Client: What is the target?

Consultant: A DksA C4-type domain-containing protein from Comamonas aquatica, possibly just one domain of it. The binding site spans a helix, several strands and a loop.

Client: The target sequence is: MSAPLHPLLEDVQLECRNGWYNIVRVLCEQLQDQADRFGAPEPKVLEVKEKYGTLHFYANQCSQTQYALIELAEELSAHTCEVCGKAATLRRFGWLQTLCEEHAEDAGTC

My starting antibody Fv, numbered sequentially along each chain, is: VH: EVQLVESGGGLVQPGGSLRLSCAASGFSVYLKGVHWVRQAPGKGLEWVAVIKRSGLLTAYADSVKGRFTISADTSKNTAYLQMNSLRAEDTAVYYCARDLYSSQGGIAYWGQGTLVTVSS VL: DIQMTQSPSSLSASVGDRVTITCRASQDIRFFLAWYQQKPGKAPKLLIYSASELQSGVPSRFSGSGSGTDFTLTISSLQPEDFATYYCQQYDDYPWTFGQGTKVEIK

This is the structural model for those sequences.
Amino acid sequence: MSAPLHPLLEDVQLECRNGWYNIVRVLCEQLQDQADRFGAPEPKVLEVKEKYGTLHFYANQCSQTQYALIELAEELSAHTCEVCGKAATLRRFGWLQTLCEEHAEDAGTC
Amino acid sequence: EVQLVESGGGLVQPGGSLRLSCAASGFSVYLKGVHWVRQAPGKGLEWVAVIKRSGLLTAYADSVKGRFTISADTSKNTAYLQMNSLRAEDTAVYYCARDLYSSQGGIAYWGQGTLVTVSS
Amino acid sequence: DIQMTQSPSSLSASVGDRVTITCRASQDIRFFLAWYQQKPGKAPKLLIYSASELQSGVPSRFSGSGSGTDFTLTISSLQPEDFATYYCQQYDDYPWTFGQGTKVEIK
Repeated sequence: MSAPLHPLLEDVQLECRNGWYNIVRVLCEQLQDQADRFGAPEPKVLEVKEKYGTLHFYANQCSQTQYALIELAEELSAHTCEVCGKAATLRRFGWLQTLCEEHAEDAGTC
Repeated sequence: EVQLVESGGGLVQPGGSLRLSCAASGFSVYLKGVHWVRQAPGKGLEWVAVIKRSGLLTAYADSVKGRFTISADTSKNTAYLQMNSLRAEDTAVYYCARDLYSSQGGIAYWGQGTLVTVSS
Repeated sequence: DIQMTQSPSSLSASVGDRVTITCRASQDIRFFLAWYQQKPGKAPKLLIYSASELQSGVPSRFSGSGSGTDFTLTISSLQPEDFATYYCQQYDDYPWTFGQGTKVEIK
């Protein structure tokens, strides 16, 4: 069992590929910073997954600033390869995925 | 300030076509997307369609698939609902709307609606 | 498609009563449920999202509970301005779907 990317994810299974792990970790750090330094609530993270080709980061009891950070992270995932984390675009291969050129070529050759 | 303004409603005969417009301000239709929700007179709410990312993500209710097409012009920050092969049961007030937070909430922002009447 | 079933279809209650409305999903939608209030001639107003999160500006007498398939909207002390029709709606997956509505009439 590996340690979670951040303490906020202690009870959460990440249901996305590794290419977004830095986005998720940095997001959690910023959500925690809002609670620690700016009086925002401690968010309760319930689910982290890929949905419709982008990151879905579901949390309750967030401030407006924390929800805006979540939205930013989810939008960054639309430009980040879900496999490797390189620059990418949202693409349709029967379902939506955000893939870099290399991994889009692999998906397209199946 | 988030605002959505529908236009283009009116009277149309069965089998006809109509295009609704949803002019949005205070947010990007690309990022947040736009939904259409309708309500037949005296009836409940029915979700109709969504568009995000200039059409890379679209979805439709089964009752309108193949007849309605949602589109957007992100340069005008405007969404459209092209309604073809209209039927009497399509008579409704049509709302354009936006969700609260892209993955976190329900539909928080609603226009005032535009009436579409399909009758001979 | 995920079907949403509300109960009851209508109810009458007095000012000050506790009112509960239930909503059942045909499959597990986790917490992806919203409640709306709609008054005649007006667009719907979001009350609750994420099953239990109160929207800004909504009075604290409104609360939501539940997860999975069974959800409840509660008005702890009904006020005259709460006369309206209430809808639940799932946003777990497309197509998004609403319950059929619950009309609340004040005696």

Consultant: Every structure and outcome here is a prediction from modelled complexes, not a measurement. Residues marked heavy or light are the antibody's; all others are the target's. The heavy chain meets the acidic helix bearing Glu71 and Glu75, while the light chain lies by Glu47, Tyr52 and Tyr58.

Client: Trial 1 combines heavy p.Leu31Arg and p.Leu100Thr with light p.Ser50His. The leucines touch Glu75 and, faintly, Glu71, respectively; the serine hydrogen-bonds to Tyr58.

Consultant: It ranks worse than the start, which remains the parent. No reliable pose emerges, so contacts cannot explain why.

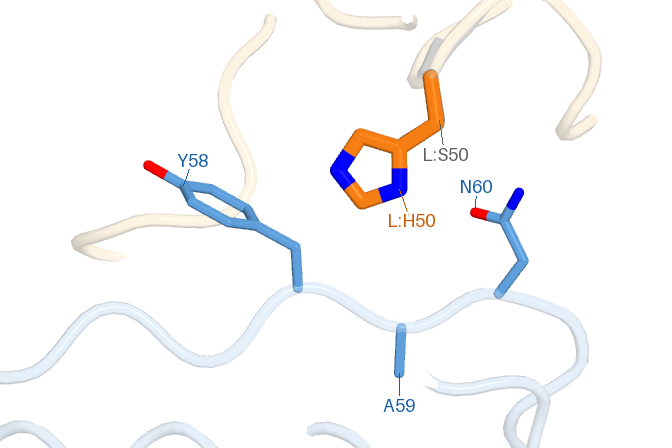
Light p.Ser50His near Tyr58 and Asn60, with old side chains gray, new ones orange and target residues blue. Here and below, any dashes link polar atoms that lie close in one sampled model; the text counts only contacts that most of the models share.

Client: Trial 2 brings heavy p.Gly55Phe with light p.Phe32Arg and p.Tyr49Met. The glycine has no steady contact, the phenylalanine rests on Tyr58, and the tyrosine grazes Tyr67.

Consultant: Predicted binding is far stronger, making this the parent. Heavy Phe55 packs against Thr54, Glu74, Glu75 and Ala78. Light Arg32 keeps Tyr58 and adds a salt bridge to Glu47, despite nearby Lys49 and Lys51; light Met49 makes no lasting contact. The added packing and charge pairing probably outweigh heavy Arg53's lost bridge to Glu75.

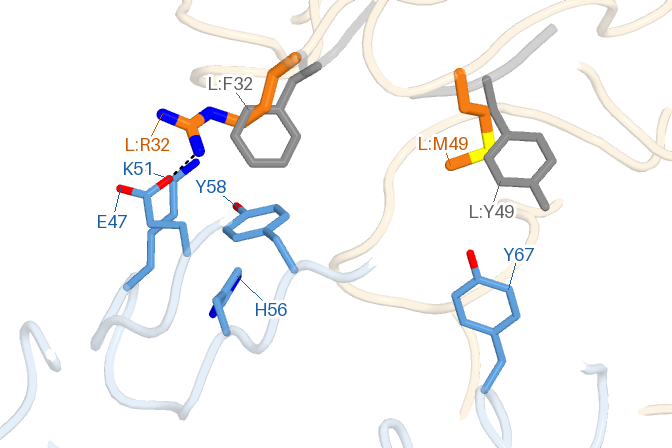
Light p.Phe32Arg and p.Tyr49Met near Glu47, Tyr58 and Tyr67.

Client: Trial 3 pairs heavy p.Ser103Arg with light p.Tyr94Val. The serine touches His56 and hydrogen-bonds to Glu74; the tyrosine packs on Tyr52.

Consultant: The modelled interface deteriorates sharply. Heavy Arg103 bonds to Thr54 instead of Glu74, and light Val94 hardly reaches Tyr52. Either loss could matter.

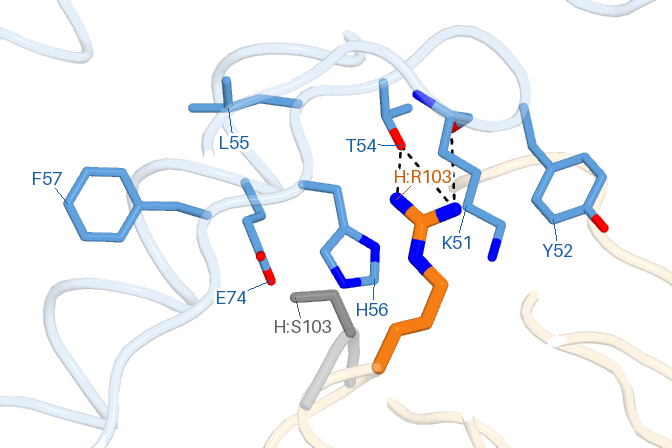
Heavy p.Ser103Arg near Thr54, His56 and Glu74.

Client: Trial 4 has heavy p.Ser102Tyr with light p.Phe31Tyr and p.Tyr94Arg. They replace a backbone hydrogen bond to Glu71, packing on Leu46, Glu47 and Tyr58, and packing on Tyr52, respectively.

Consultant: Computed binding goes down. Heavy Tyr102 trades Glu71 for His56, light Tyr31 retains only Leu46, and light Arg94 still meets Tyr52. A looser hold on helix and strands is a plausible cause.

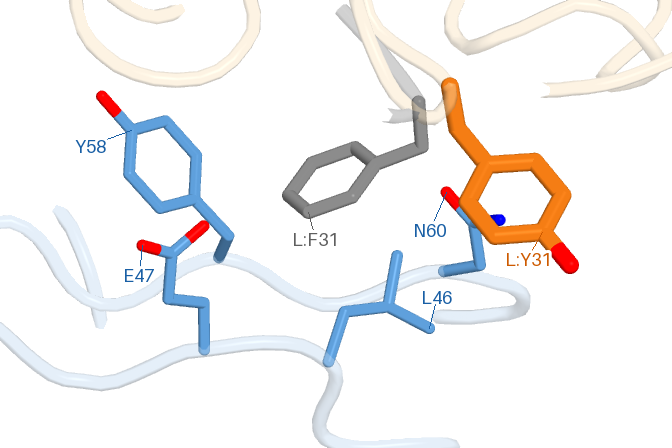
Light p.Phe31Tyr near Leu46, Glu47 and Tyr58.

Client: Trial 5 makes heavy p.Ser103Asp with light p.Arg30Pro and p.Phe31Trp. The serine bonds to Glu74, while both light residues contact Glu47, the arginine through a salt bridge.

Consultant: It underperforms badly in silico. Heavy Asp103 bonds to His56 and Tyr58 but puts negative charge beside Glu74, and both light positions lose Glu47. Poorer charge matching may be responsible.

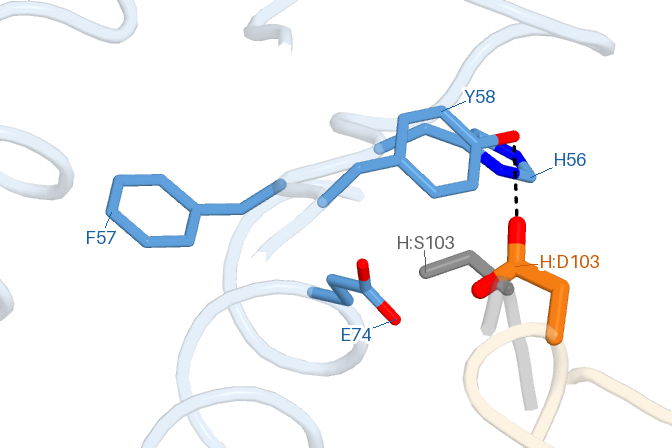
Heavy p.Ser103Asp near His56, Tyr58 and Glu74.

Client: Trial 6 involves heavy p.Leu56Ala with light p.Arg30Tyr and p.Ser50Tyr. The leucine packs on Leu90 and bonds to Arg92 through backbone, the arginine pairs with Glu47, and the serine now bonds to Asn60.

Consultant: This ranks far worse. Light Tyr50 settles against Leu46, Ala59 and Asn60, but heavy Ala56 only brushes Leu90 and Leu96, and light Tyr30 forfeits the salt bridge. Those losses seem to dominate.

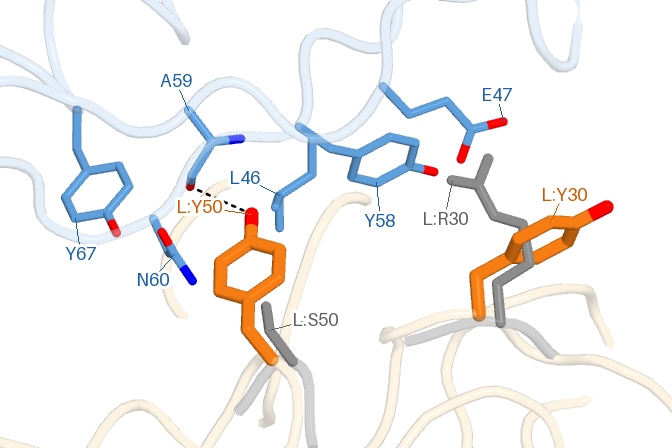
Light p.Ser50Tyr and p.Arg30Tyr near Leu46, Glu47 and Asn60.

Client: What about trial 7, heavy p.Ser54Ile with light p.Phe31Tyr? The serine hydrogen-bonds to Glu75; the phenylalanine covers Leu46, Glu47 and Tyr58.

Consultant: Predicted binding is much weaker. Heavy Ile54 touches Glu75 but has no hydroxyl to bond with it, and light Tyr31 again keeps only Leu46. Both changes may contribute.

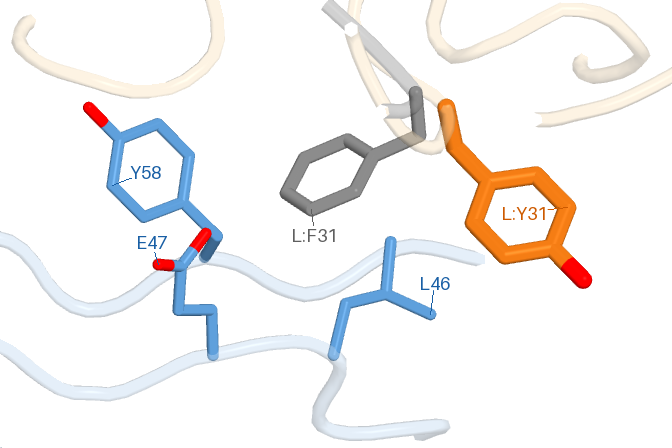
Light p.Phe31Tyr beside Leu46, Glu47 and Tyr58.

Client: Trial 8 joins heavy p.Leu57Ile and light p.Arg30Lys. The leucine no longer has a steady partner; the arginine bridges to Glu47.

Consultant: The modelled interface improves, and both mutations carry forward. Light Lys30 preserves the bridge, heavy Ile57 skims Tyr52 and Leu96, and heavy Leu56 gains Leu96. Snugger hydrophobic packing may explain it.

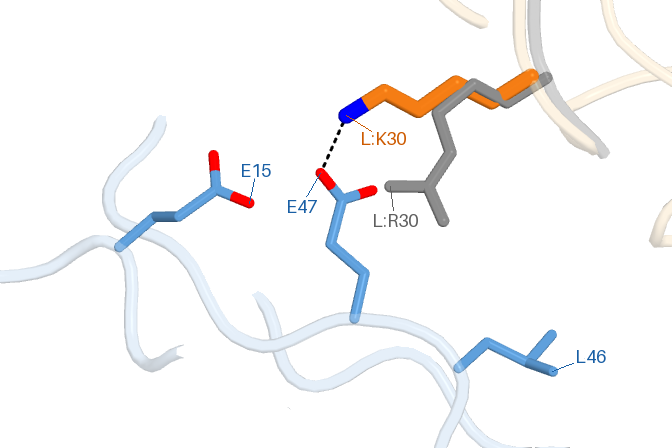
Light p.Arg30Lys near Glu15, Leu46 and Glu47.

Client: Trial 9 is heavy p.Ser54His, p.Ser103Tyr and p.Gln104Tyr. The serines bond to Glu75 and Glu74, respectively; the glutamine bonds to the backbone of Phe57 and Ala59.

Consultant: Computed binding falls steeply. Heavy His54 keeps its bond, but heavy Tyr103 merely packs on Glu74, heavy Tyr104 loses Phe57, and heavy Lys52 loses a bridge to Glu75. Rings apparently substitute poorly for the polar pair at heavy 103 and 104.

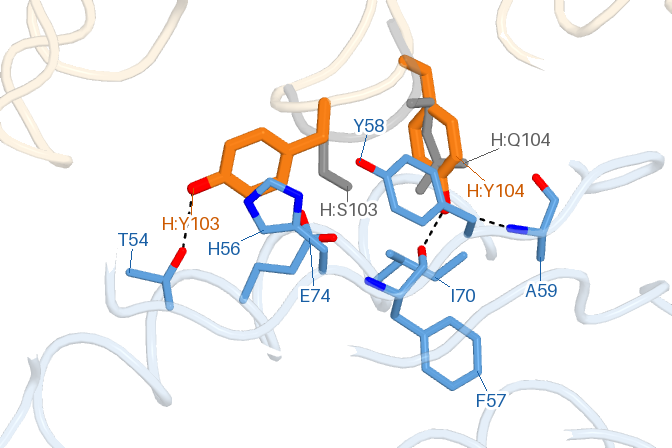
Heavy p.Gln104Tyr and p.Ser103Tyr near Phe57, Ala59 and Glu74.

Client: Trial 10 takes heavy p.Arg53Pro and p.Ser54Tyr with light p.Ser50His. The arginine lacks a stable contact, the heavy serine bonds to Glu75, and the light serine to Asn60.

Consultant: It outperforms the parent in silico and replaces it. Heavy Tyr54 lies on Glu75 and Ala78, bonding to His79 and Glu75's backbone. Light His50 packs on Leu46 and Asn60, while heavy Pro53 stays unengaged. The tyrosine's reach may offset heavy Phe55 leaving Glu74 and Ala78. Light His50 also appeared in trial 1, so its companions evidently matter.

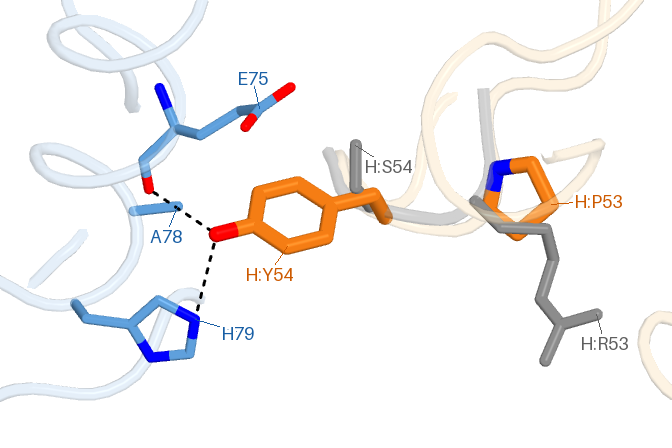
Heavy p.Ser54Tyr and p.Arg53Pro near Glu75, Ala78 and His79.

Client: In trial 11, heavy p.Tyr101Gly accompanies heavy p.Ser103Tyr. The tyrosine rests on Tyr67 and Glu71; the serine contacts His56 and Glu74.

Consultant: The variant ranks far worse, with no dependable pose. Losing the ring against the helix is one possible cause.

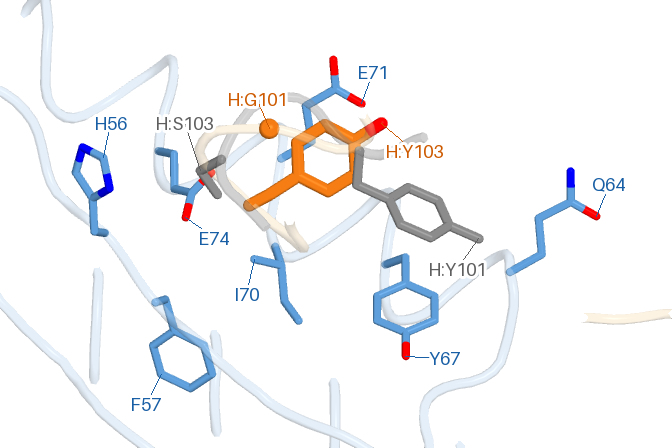
Heavy p.Ser103Tyr and p.Tyr101Gly near His56, Tyr67, Glu71 and Glu74.

Client: Trial 12 is heavy p.Leu31Phe, p.Tyr54Val and p.Tyr101Arg. The leucine grazes Glu75, heavy Tyr54 spans Glu75, Ala78 and His79, and heavy Tyr101 covers Tyr67 and Glu71.

Consultant: Predicted binding weakens greatly. Heavy Phe31 packs on Glu75, but heavy Val54 loses the hydrogen bonds and heavy Arg101 keeps only Tyr67. Neither seems to replace its tyrosine's hold on the helix.

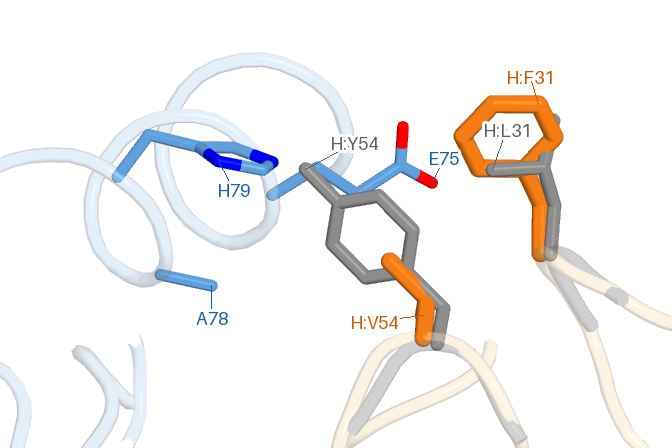
Heavy p.Tyr54Val and p.Leu31Phe near Glu75, Ala78 and His79.

Client: Trial 13 groups heavy p.Phe55Tyr and p.Ser102Ala with light p.Glu53Asp. The phenylalanine touches Thr54 and Glu75, the serine's backbone bonds to Glu71, and the glutamate meets Asn60 and Gln61.

Consultant: Computed binding is essentially unchanged, so the parent stays. Heavy Tyr55 drops Glu75, but the other contacts persist. A backbone bond needs no serine hydroxyl, which probably explains why alanine serves.

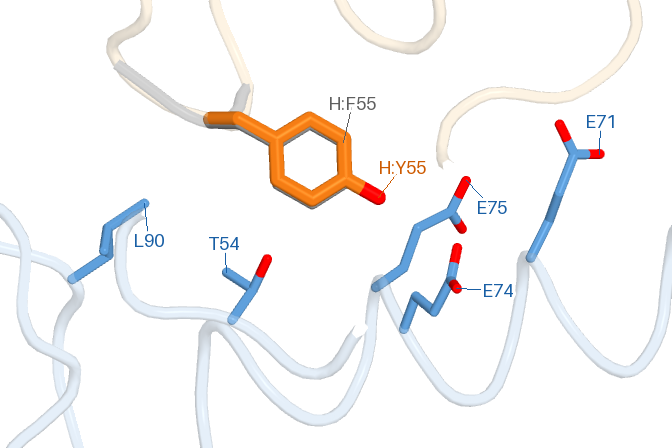
Heavy p.Phe55Tyr near Thr54, Glu74 and Glu75.

Client: Trial 14 introduces heavy p.Leu56Ile with light p.Arg32Asn and p.Ser52Arg. The leucine contacts Leu90, Arg92 and Leu96, the arginine Glu47 and Tyr58, and the serine, marginally, Asn60.

Consultant: The modelled interface deteriorates markedly. Heavy Ile56 loses Leu96, neutral light Asn32 loses the Glu47 bridge, and light Arg52 finds no partner. Heavy Gln104 also releases Ala59 and Tyr67, so the damage looks shared.

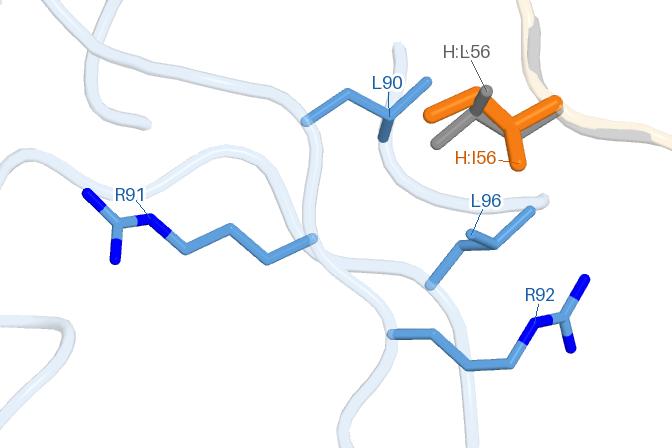
Heavy p.Leu56Ile near Leu90, Arg92 and Leu96.

Client: Trial 15 couples heavy p.Lys32Tyr and p.Tyr101Pro. The lysine forms a salt bridge with Glu71; the tyrosine packs on Glu71 and Tyr67.

Consultant: It underperforms by a wide margin in silico. No trustworthy pose results, perhaps because both side chains holding Glu71 are gone.

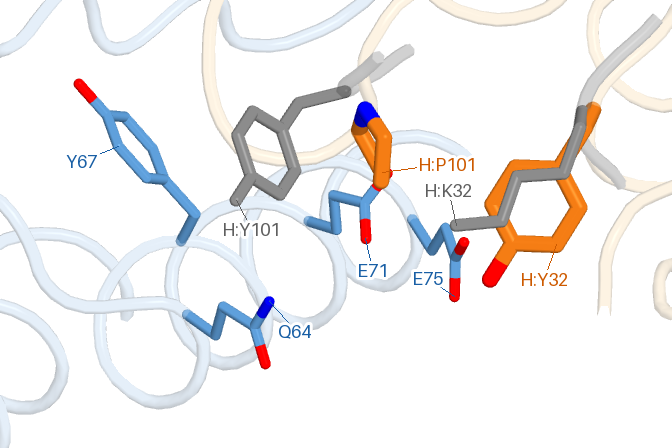
Heavy p.Tyr101Pro and p.Lys32Tyr, overlaid on the parent's pose, near Tyr67 and Glu71.

Client: Which design is best overall?

Consultant: Trial 10's, which also inherits the mutations of trials 2 and 8. It ranks far better than the start, with a confidently predicted interface.

Its sequence is: VH: EVQLVESGGGLVQPGGSLRLSCAASGFSVYLKGVHWVRQAPGKGLEWVAVIKPYFLITAYADSVKGRFTISADTSKNTAYLQMNSLRAEDTAVYYCARDLYSSQGGIAYWGQGTLVTVSS VL: DIQMTQSPSSLSASVGDRVTITCRASQDIKFRLAWYQQKPGKAPKLLIMHASELQSGVPSRFSGSGSGTDFTLTISSLQPEDFATYYCQQYDDYPWTFGQGTKVEIK

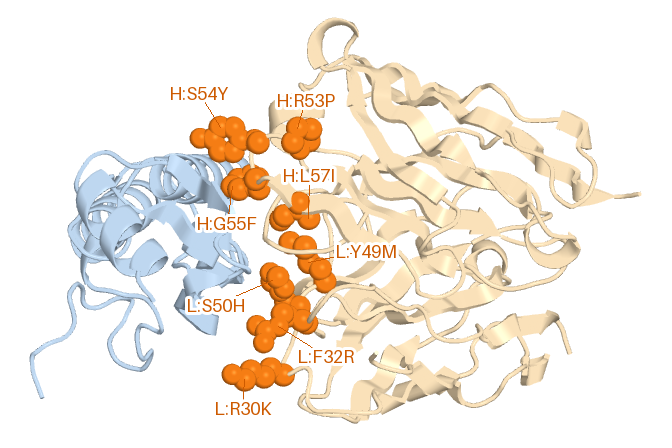
The final complex, target pale blue and binder pale orange, with side chains differing from the start as orange spheres.

Client: What does this target want from a binder?

Consultant: Mutations came in groups, so individual roles are inferred. Along the helix, the predictions favor aromatics at heavy 54, 55 and 101, with lysine at heavy 32 for Glu71. They favor a small residue at heavy 102, serine at heavy 103 for Glu74, glutamine at heavy 104 for the strand backbone, and leucine at heavy 56 for Leu90 and Leu96.

On the light chain, they favor positive charges at 30 and 32 for Glu47, phenylalanine at 31 against Leu46 and Tyr58, and tyrosine at 94 against Tyr52. They argue against bulk or negative charge at heavy 103, removing the ring at heavy 101, and giving up either salt bridge to Glu47.